# Nanobody mutations at the surface of a Blautia immunoglobulin-like protein

The target is an immunoglobulin-like domain-containing protein from Blautia sp.

Target sequence: MDLQRKSKHFLPNFPPEFVLNEENWGIILTAENITSTTLTLVCTQSGGEPTGELETGSWFILEKWTQEVGWEEVQYIKEKNDLQWTMETYSIPVEDTVKWEINWTNIYEKLSSGKYRIGKEIMDFRKAGNYDTAIYYAEFGKE

Starting nanobody, numbered sequentially along the chain: EVQLVESGGGLVQAGGSLRLSCVASGITYRTLTMAWYRQPPGNERDWVATIFFGRIDYADSVKGRFTVSRDNAKNTLYLQMNSLEPEDTATYYCWDHYNKIWGQGTLVTVSS

This is the structural model for those sequences.
Amino acid sequence: MDLQRKSKHFLPNFPPEFVLNEENWGIILTAENITSTTLTLVCTQSGGEPTGELETGSWFILEKWTQEVGWEEVQYIKEKNDLQWTMETYSIPVEDTVKWEINWTNIYEKLSSGKYRIGKEIMDFRKAGNYDTAIYYAEFGKE
Amino acid sequence: EVQLVESGGGLVQAGGSLRLSCVASGITYRTLTMAWYRQPPGNERDWVATIFFGRIDYADSVKGRFTVSRDNAKNTLYLQMNSLEPEDTATYYCWDHYNKIWGQGTLVTVSS
């Protein structure tokens, strides 16, 4: 298989060290303790084929399911200020479970009733300039 | 939809400095991982630097000379290029990993 071919017609291929396909790192995300402004995000790593250290940071995205377009990012707060993501990186330990407390009061409006998902970008880091990233999601309902 | 526009390129003598900007516009998601790439004339596009949250990784060829920074209020990613060498001559592109979008590029020419 030609790992360099060919996702976009207007720009060169990704560097040869990237694998452009499914990210099978054994990550499962679930959400618990859901409120209009917070949740607990549970990350379980088991199996899969990671090739480096799995890491994430403070970034997340919230999306609401709509009939018209499917997943749509939740409405930003009306006075969106400079967004600050912390410099912290969080290791995802192999064959283990970690939990993160998520609060979106500085980013998004309070959640109304509906079907949602929270996305986290995860990096499979081997060395500088040599990594893959993917967004994993946890779906949840808000009553 | 997100669009990326690079600017700040130009002609500079070896040893000089330039600061490139990449402004995101349109219907925006907050971008997580962004990168700078460059394409020397007649060559493949090379990785320059990536910002991932607060971590910044640089290619060995630019380490110590180039600095990435970000101004979230302006939706702008910067590349400060110091001690420029003729080998840095290239079209510089920014990359938004979340949206899978390249900018149009800005040309940097370093004369000896």

All structures and all changes in binding described here are computational predictions, and none has been checked by experiment.

## CDR3 and CDR2 against the target's strands

With H97R in CDR3, the predicted affinity of the binder for the target falls. In the starting design, H97 lies against the target's T133 and hydrogen bonds to it. The arginine candidate has no reliable pose, so its contacts cannot be read. A long, charged side chain may fit poorly where a compact polar one reaches its partner. The starting design remains the parent.

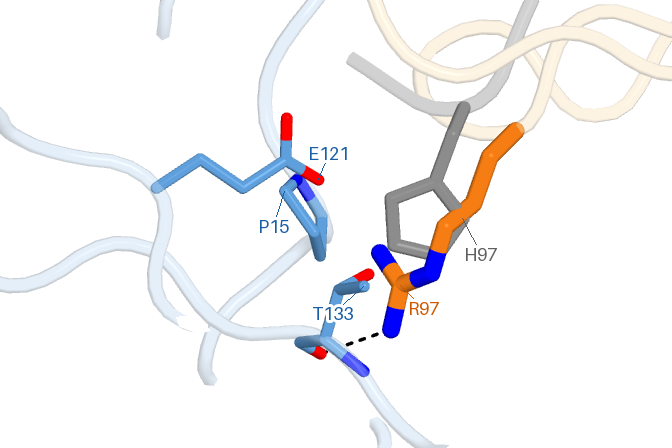
H97R near the target's P15, E121 and T133, with the old side chain in gray, the new one in orange and target residues in blue. Here and below, any dashes link polar atoms that lie close in one sampled model; some don't hold up in repeat predictions, and the text doesn't count them.

The candidate with F52D in CDR2 also has lower computed affinity than the parent. F52 rests on the target's M123, a natural pairing of an aromatic ring with a greasy side chain. With aspartate, the complex cannot be modelled with confidence. The likely cost is the loss of the ring, perhaps compounded by a negative charge in the neighbourhood of the target's E55 and E121. F52 stays.

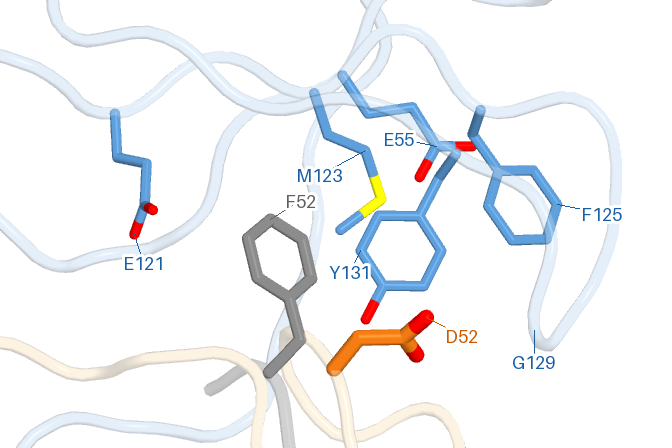
F52D with the target's E55, E121, M123, F125, G129 and Y131.

## CDR1 and CDR2 at the target's loops

When R30Y is applied in CDR1, binding is expected to strengthen. R30 hydrogen bonds to the target's Y108, whereas Y30 lies against the target's W85, and the binder settles into a different pose. A ring suits a tryptophan neighbour, but the gain may owe as much to removing a flexible, charged arginine as to the new contact. This candidate becomes the parent.

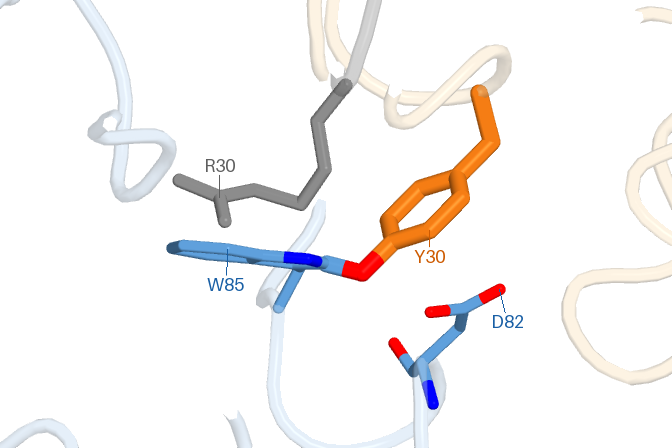
R30Y near the target's D82 and W85, with the old binder laid onto the new pose.

With F53Y in place in CDR2, the target is predicted to be engaged far better than by the parent. F53 sits against the target's T56, G57 and W59. Tyrosine keeps those contacts, reaches the target's M87 and T89, and forms a hydrogen bond to the backbone of W59. The added hydroxyl plausibly anchors a ring that already fits between these loops.

The pose moves as well. The binder's H97 gains a hydrogen bond to the target's Y131 and stops packing against T133, while the binder's Y98 gains packing on W59 and its L32 leaves the target's E121. Some of the benefit may come from this rearrangement. Y53 is carried forward alongside Y30.

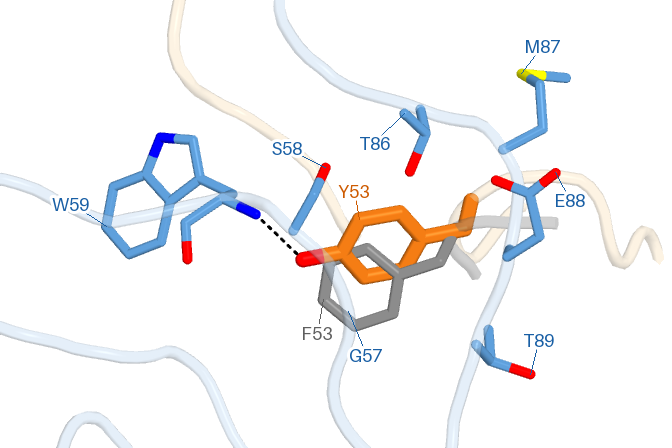
F53Y among the target's G57, S58, W59, T86, M87, E88 and T89.

T31L, in CDR1, yields a binder predicted to grip the target more firmly than the parent does. Neither threonine nor leucine makes lasting contact with the target, so the contacts do not explain the gain. The pose shifts, and an indirect effect on the shape of CDR1 is possible. The parent now carries R30Y, T31L and F53Y.

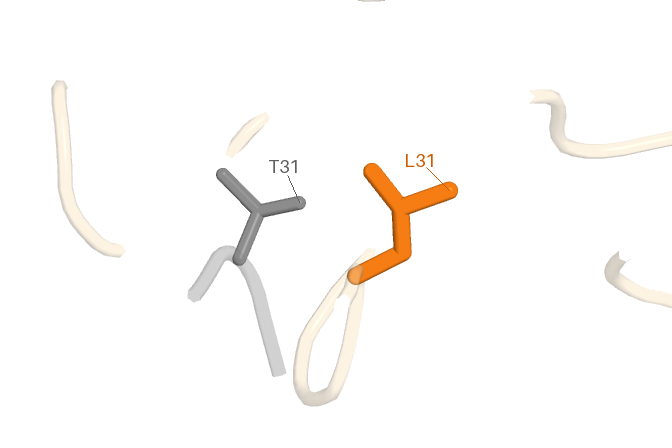
T31L, with the old binder laid onto the new pose and no target residue near enough to draw.

## Around the target's E121, M123 and Y131

Put simply, Y98Q in CDR3 leaves the modelled binder sticking about as tightly as before. Y98 lies against the target's W59 and I135. Glutamine keeps W59, gives up I135, and instead touches and hydrogen bonds to the target's E121. The binder's H97 also gains a hydrogen bond to the target's T133. The new polar contacts may roughly offset the lost nonpolar one. With no clear advantage, the mutation is not kept.

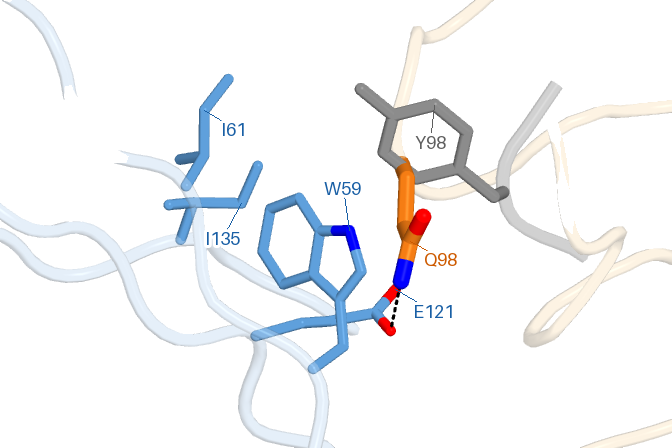
Y98Q with the target's W59, I61, E121 and I135.

With F52L, predicted affinity falls sharply. In the current parent, F52 spans the target's E55, T89 and M123. Leucine retains M123 but turns from the other partners toward the target's F125 and Y131. The pose changes, bringing the binder's Y53 against M123 and its H97 against the target's T133. Nonpolar character alone is evidently not enough here, and the flat breadth of the ring may be what lets it bridge this patch. The parent keeps F52.

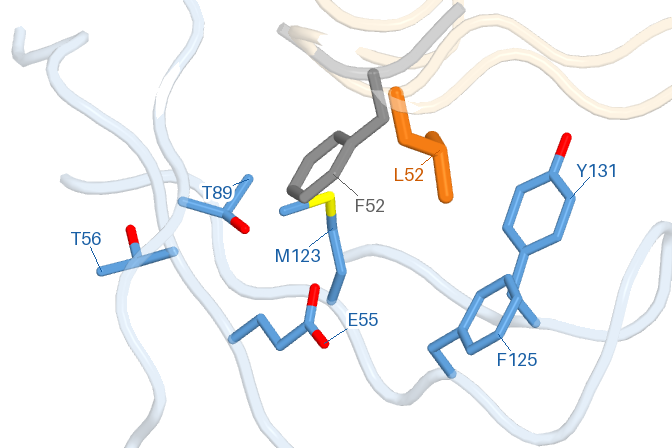
F52L with the target's E55, T56, T89, M123, F125 and Y131.

The Y98D candidate has far lower computed affinity than the parent. Aspartate loses the tyrosine's contacts with the target's W59 and I135 and puts a negative charge close to the target's E121. As the binder moves, its F52 leaves the target's E55, and its H97 trades the hydrogen bond to Y131 for bonding and packing at T133. Since neutral glutamine is tolerated, repulsion from E121 and the loss of W59 are the likely causes. Y98 stays.

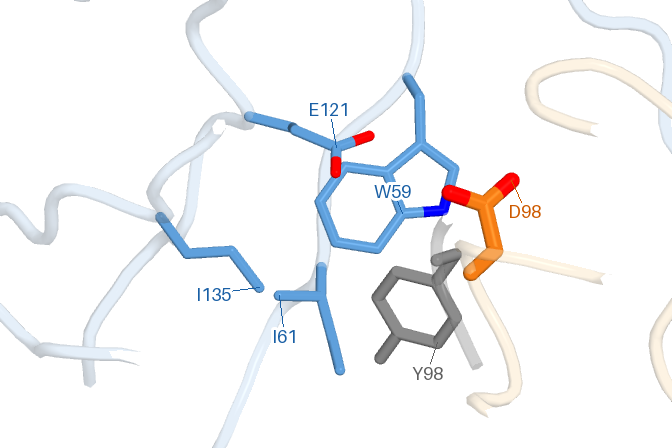
Y98D beside the target's W59, I61, E121 and I135.

When A35G is applied at the end of CDR1, binding is expected to weaken greatly. A35 only grazes the target's Y131, and glycine has no stable contact. The pose shifts and the binder's H97 comes to rest on the target's T133, but these small differences do not account for so large a loss. Glycine may loosen the backbone or leave a gap that the alanine methyl fills. The mutation is dropped.

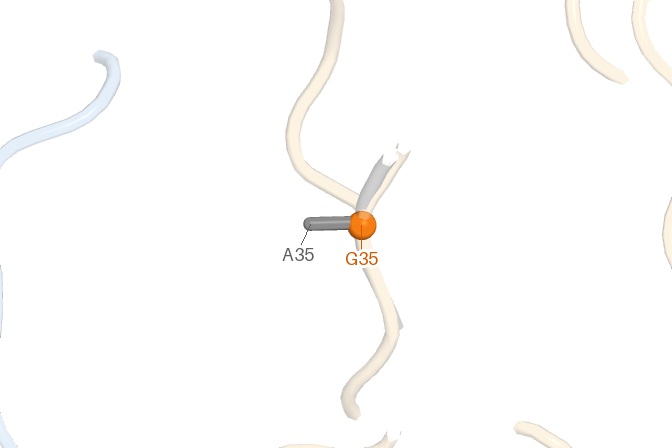
A35G, with the old binder laid onto the new pose and no target residue within drawing range.

## The loops around W59 and W85, and the strand at Y131

With Y53R in place, the target is predicted to be engaged far worse than by the parent. Y53 nestles against the target's G57, M87 and T89 and hydrogen bonds to the backbone of W59. No trustworthy pose emerges for arginine. Although it can donate hydrogen bonds, it probably cannot replace a rigid, neutral ring that packs and presents a hydroxyl at the same time. Y53 is retained.

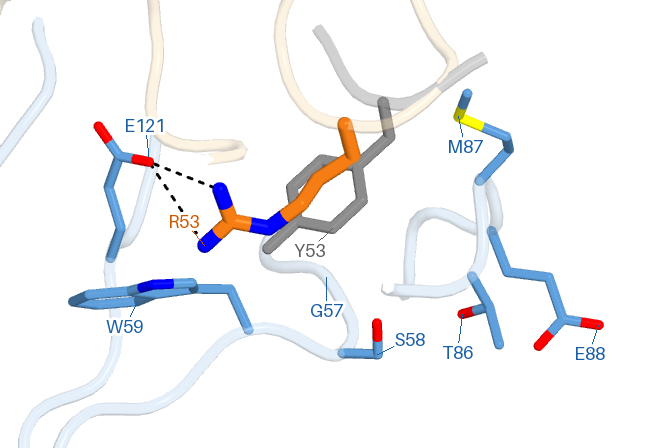
Y53R with the target's G57, S58, W59, T86, M87, E88 and E121.

Y30F yields a binder expected to grip about as firmly as the parent. Y30 now lies on the target's L83 and W85. In a shifted pose, phenylalanine stays on W85 and meets the target's D82 and M87 in place of L83. The hydroxyl appears dispensable here, in contrast to position 53, where tyrosine bonds to the target's backbone. The parent is unchanged.

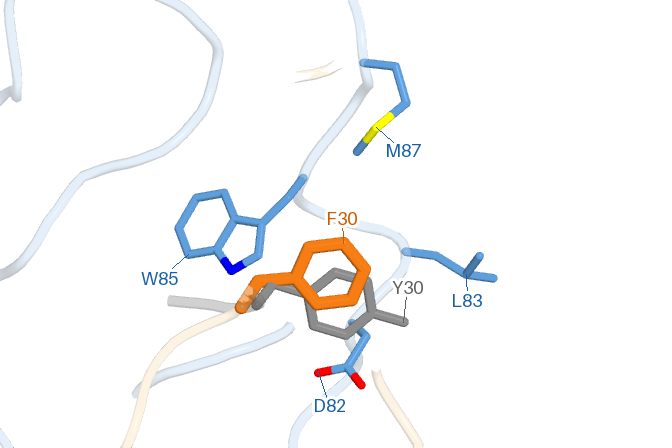
Y30F with the target's D82, L83, W85 and M87.

H97Q leaves the modelled binder holding on much as before. The parent's H97 packs against and hydrogen bonds to the target's Y131, and glutamine does both with the target's T133 instead. The binder's T33 loses its packing against the target's E121. Taken with the arginine result on the starting design, this suggests that position 97 suits a medium-sized polar side chain, with either partner serving. H97 stays.

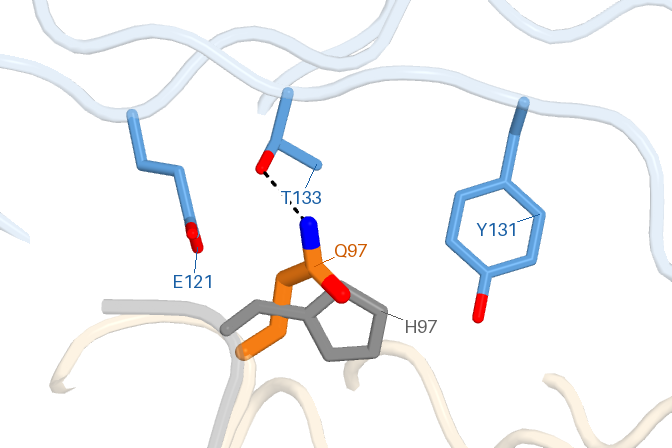
H97Q with the target's E121, Y131 and T133.

With Y30L, predicted affinity stays about where it is. The tyrosine's contacts with the target's L83 and W85 disappear, the pose shifts, and leucine finds no consistent partner. Packing from position 30 therefore seems to contribute little in this parent. The earlier gain from R30Y may mainly reflect the removal of arginine, although that comparison predates Y53 and L31. Y30 is kept.

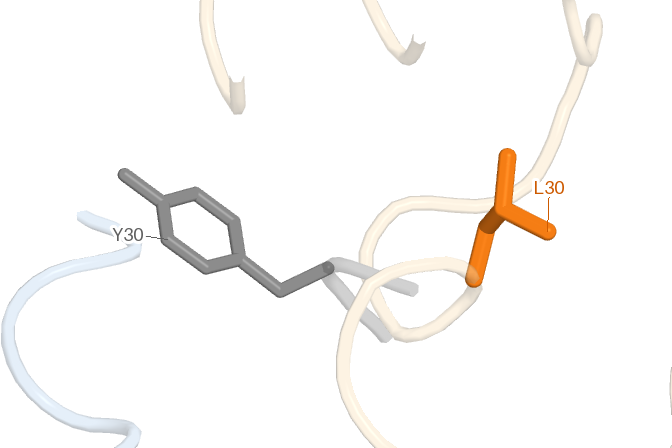
Y30L, with the old binder laid onto the new pose and no target residue close enough to show.

## The patches at I135 and M123

The Y98H candidate has lower computed affinity than the parent. Histidine keeps the tyrosine's contact with the target's W59, loses I135, and both touches and hydrogen bonds to the target's E121. Glutamine makes the same exchange without a penalty, so these contacts alone do not explain the result. Histidine does shift the pose, and it lacks the accompanying gain of a bond from the binder's H97 to the target's T133. Either difference could matter. The parent keeps Y98.

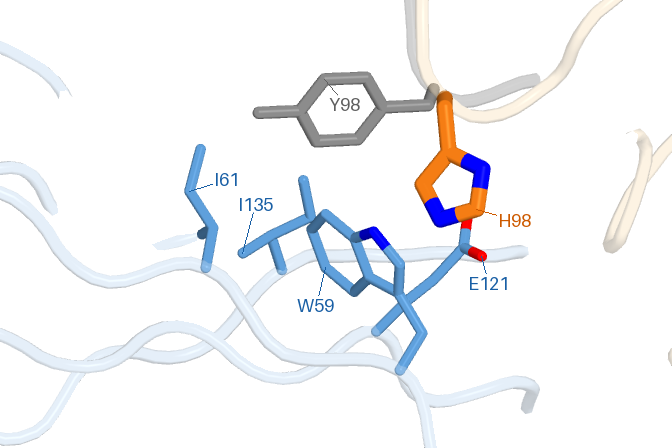
Y98H near the target's W59, I61, E121 and I135.

When F52I is applied, binding is expected to weaken considerably. Like leucine, isoleucine abandons the target's E55 and T89 and sits on M123, F125 and Y131. In the altered pose, the binder's T50 and H97 lose their hydrogen bonds to Y131, and its T33 no longer packs on the target's E121. New contacts from the binder's Y53 to M123 and from H97 to the target's T133 do not make up the difference. The agreement with leucine supports the inference that the ring helps hold the binder in its orientation. F52 stays.

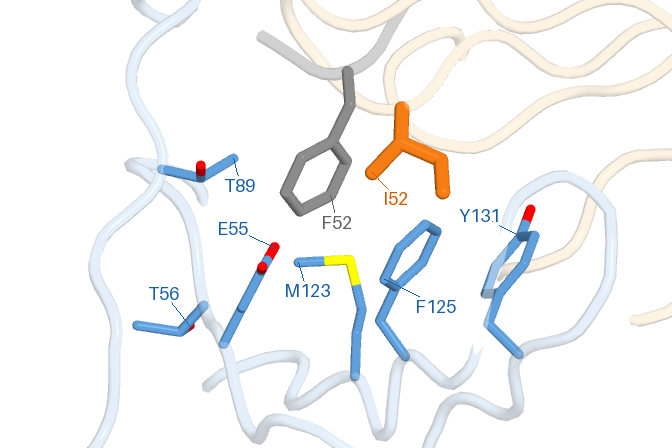
F52I among the target's E55, T56, T89, M123, F125 and Y131.

## The resulting design and what the target favors

The best design carries R30Y, T31L and F53Y. It is predicted to bind far better than the starting nanobody, and its interface is modelled with confidence.

Final sequence: EVQLVESGGGLVQAGGSLRLSCVASGITYYLLTMAWYRQPPGNERDWVATIFYGRIDYADSVKGRFTVSRDNAKNTLYLQMNSLEPEDTATYYCWDHYNKIWGQGTLVTVSS

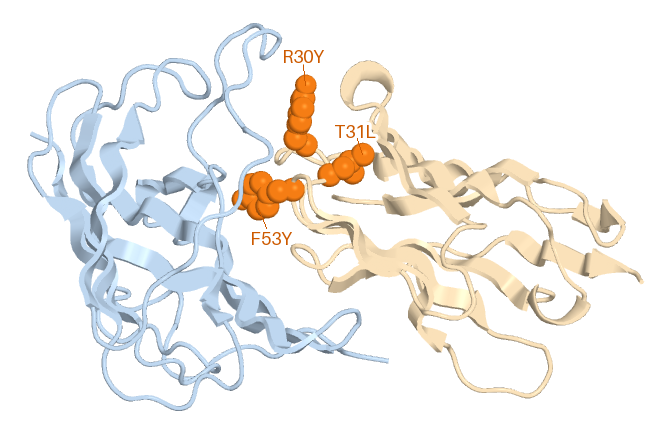
The whole final complex, with the target in pale blue, the binder in pale orange and the side chains that differ from the start as orange spheres.

The predictions favor a pair of aromatic residues in CDR2. Position 52 does best with phenylalanine, spanning the target's E55, T89 and M123. Position 53 does best with tyrosine, which fits against the target's G57, M87 and T89 and bonds to the backbone of W59.

In CDR3, they favor histidine or glutamine at 97, facing the target's Y131 or T133, and tyrosine or glutamine at 98, against its W59. In CDR1, position 30 accepts tyrosine, phenylalanine or leucine, while leucine at 31 and alanine at 35 are preferred for reasons the contacts leave open.

Other modelled contacts are untested by mutation. These include the salt bridge from the binder's R55 to the target's E55, and hydrogen bonds from the binder's T28, T33, T50 and G54 to the target's Y76, E121, Y131 and M87, respectively. The binder's Y29 and L32 also rest on the target's W59.

The predictions argue against arginine at 30, 53 or 97, aspartate at 52 or 98, leucine or isoleucine at 52, histidine at 98, and glycine at 35.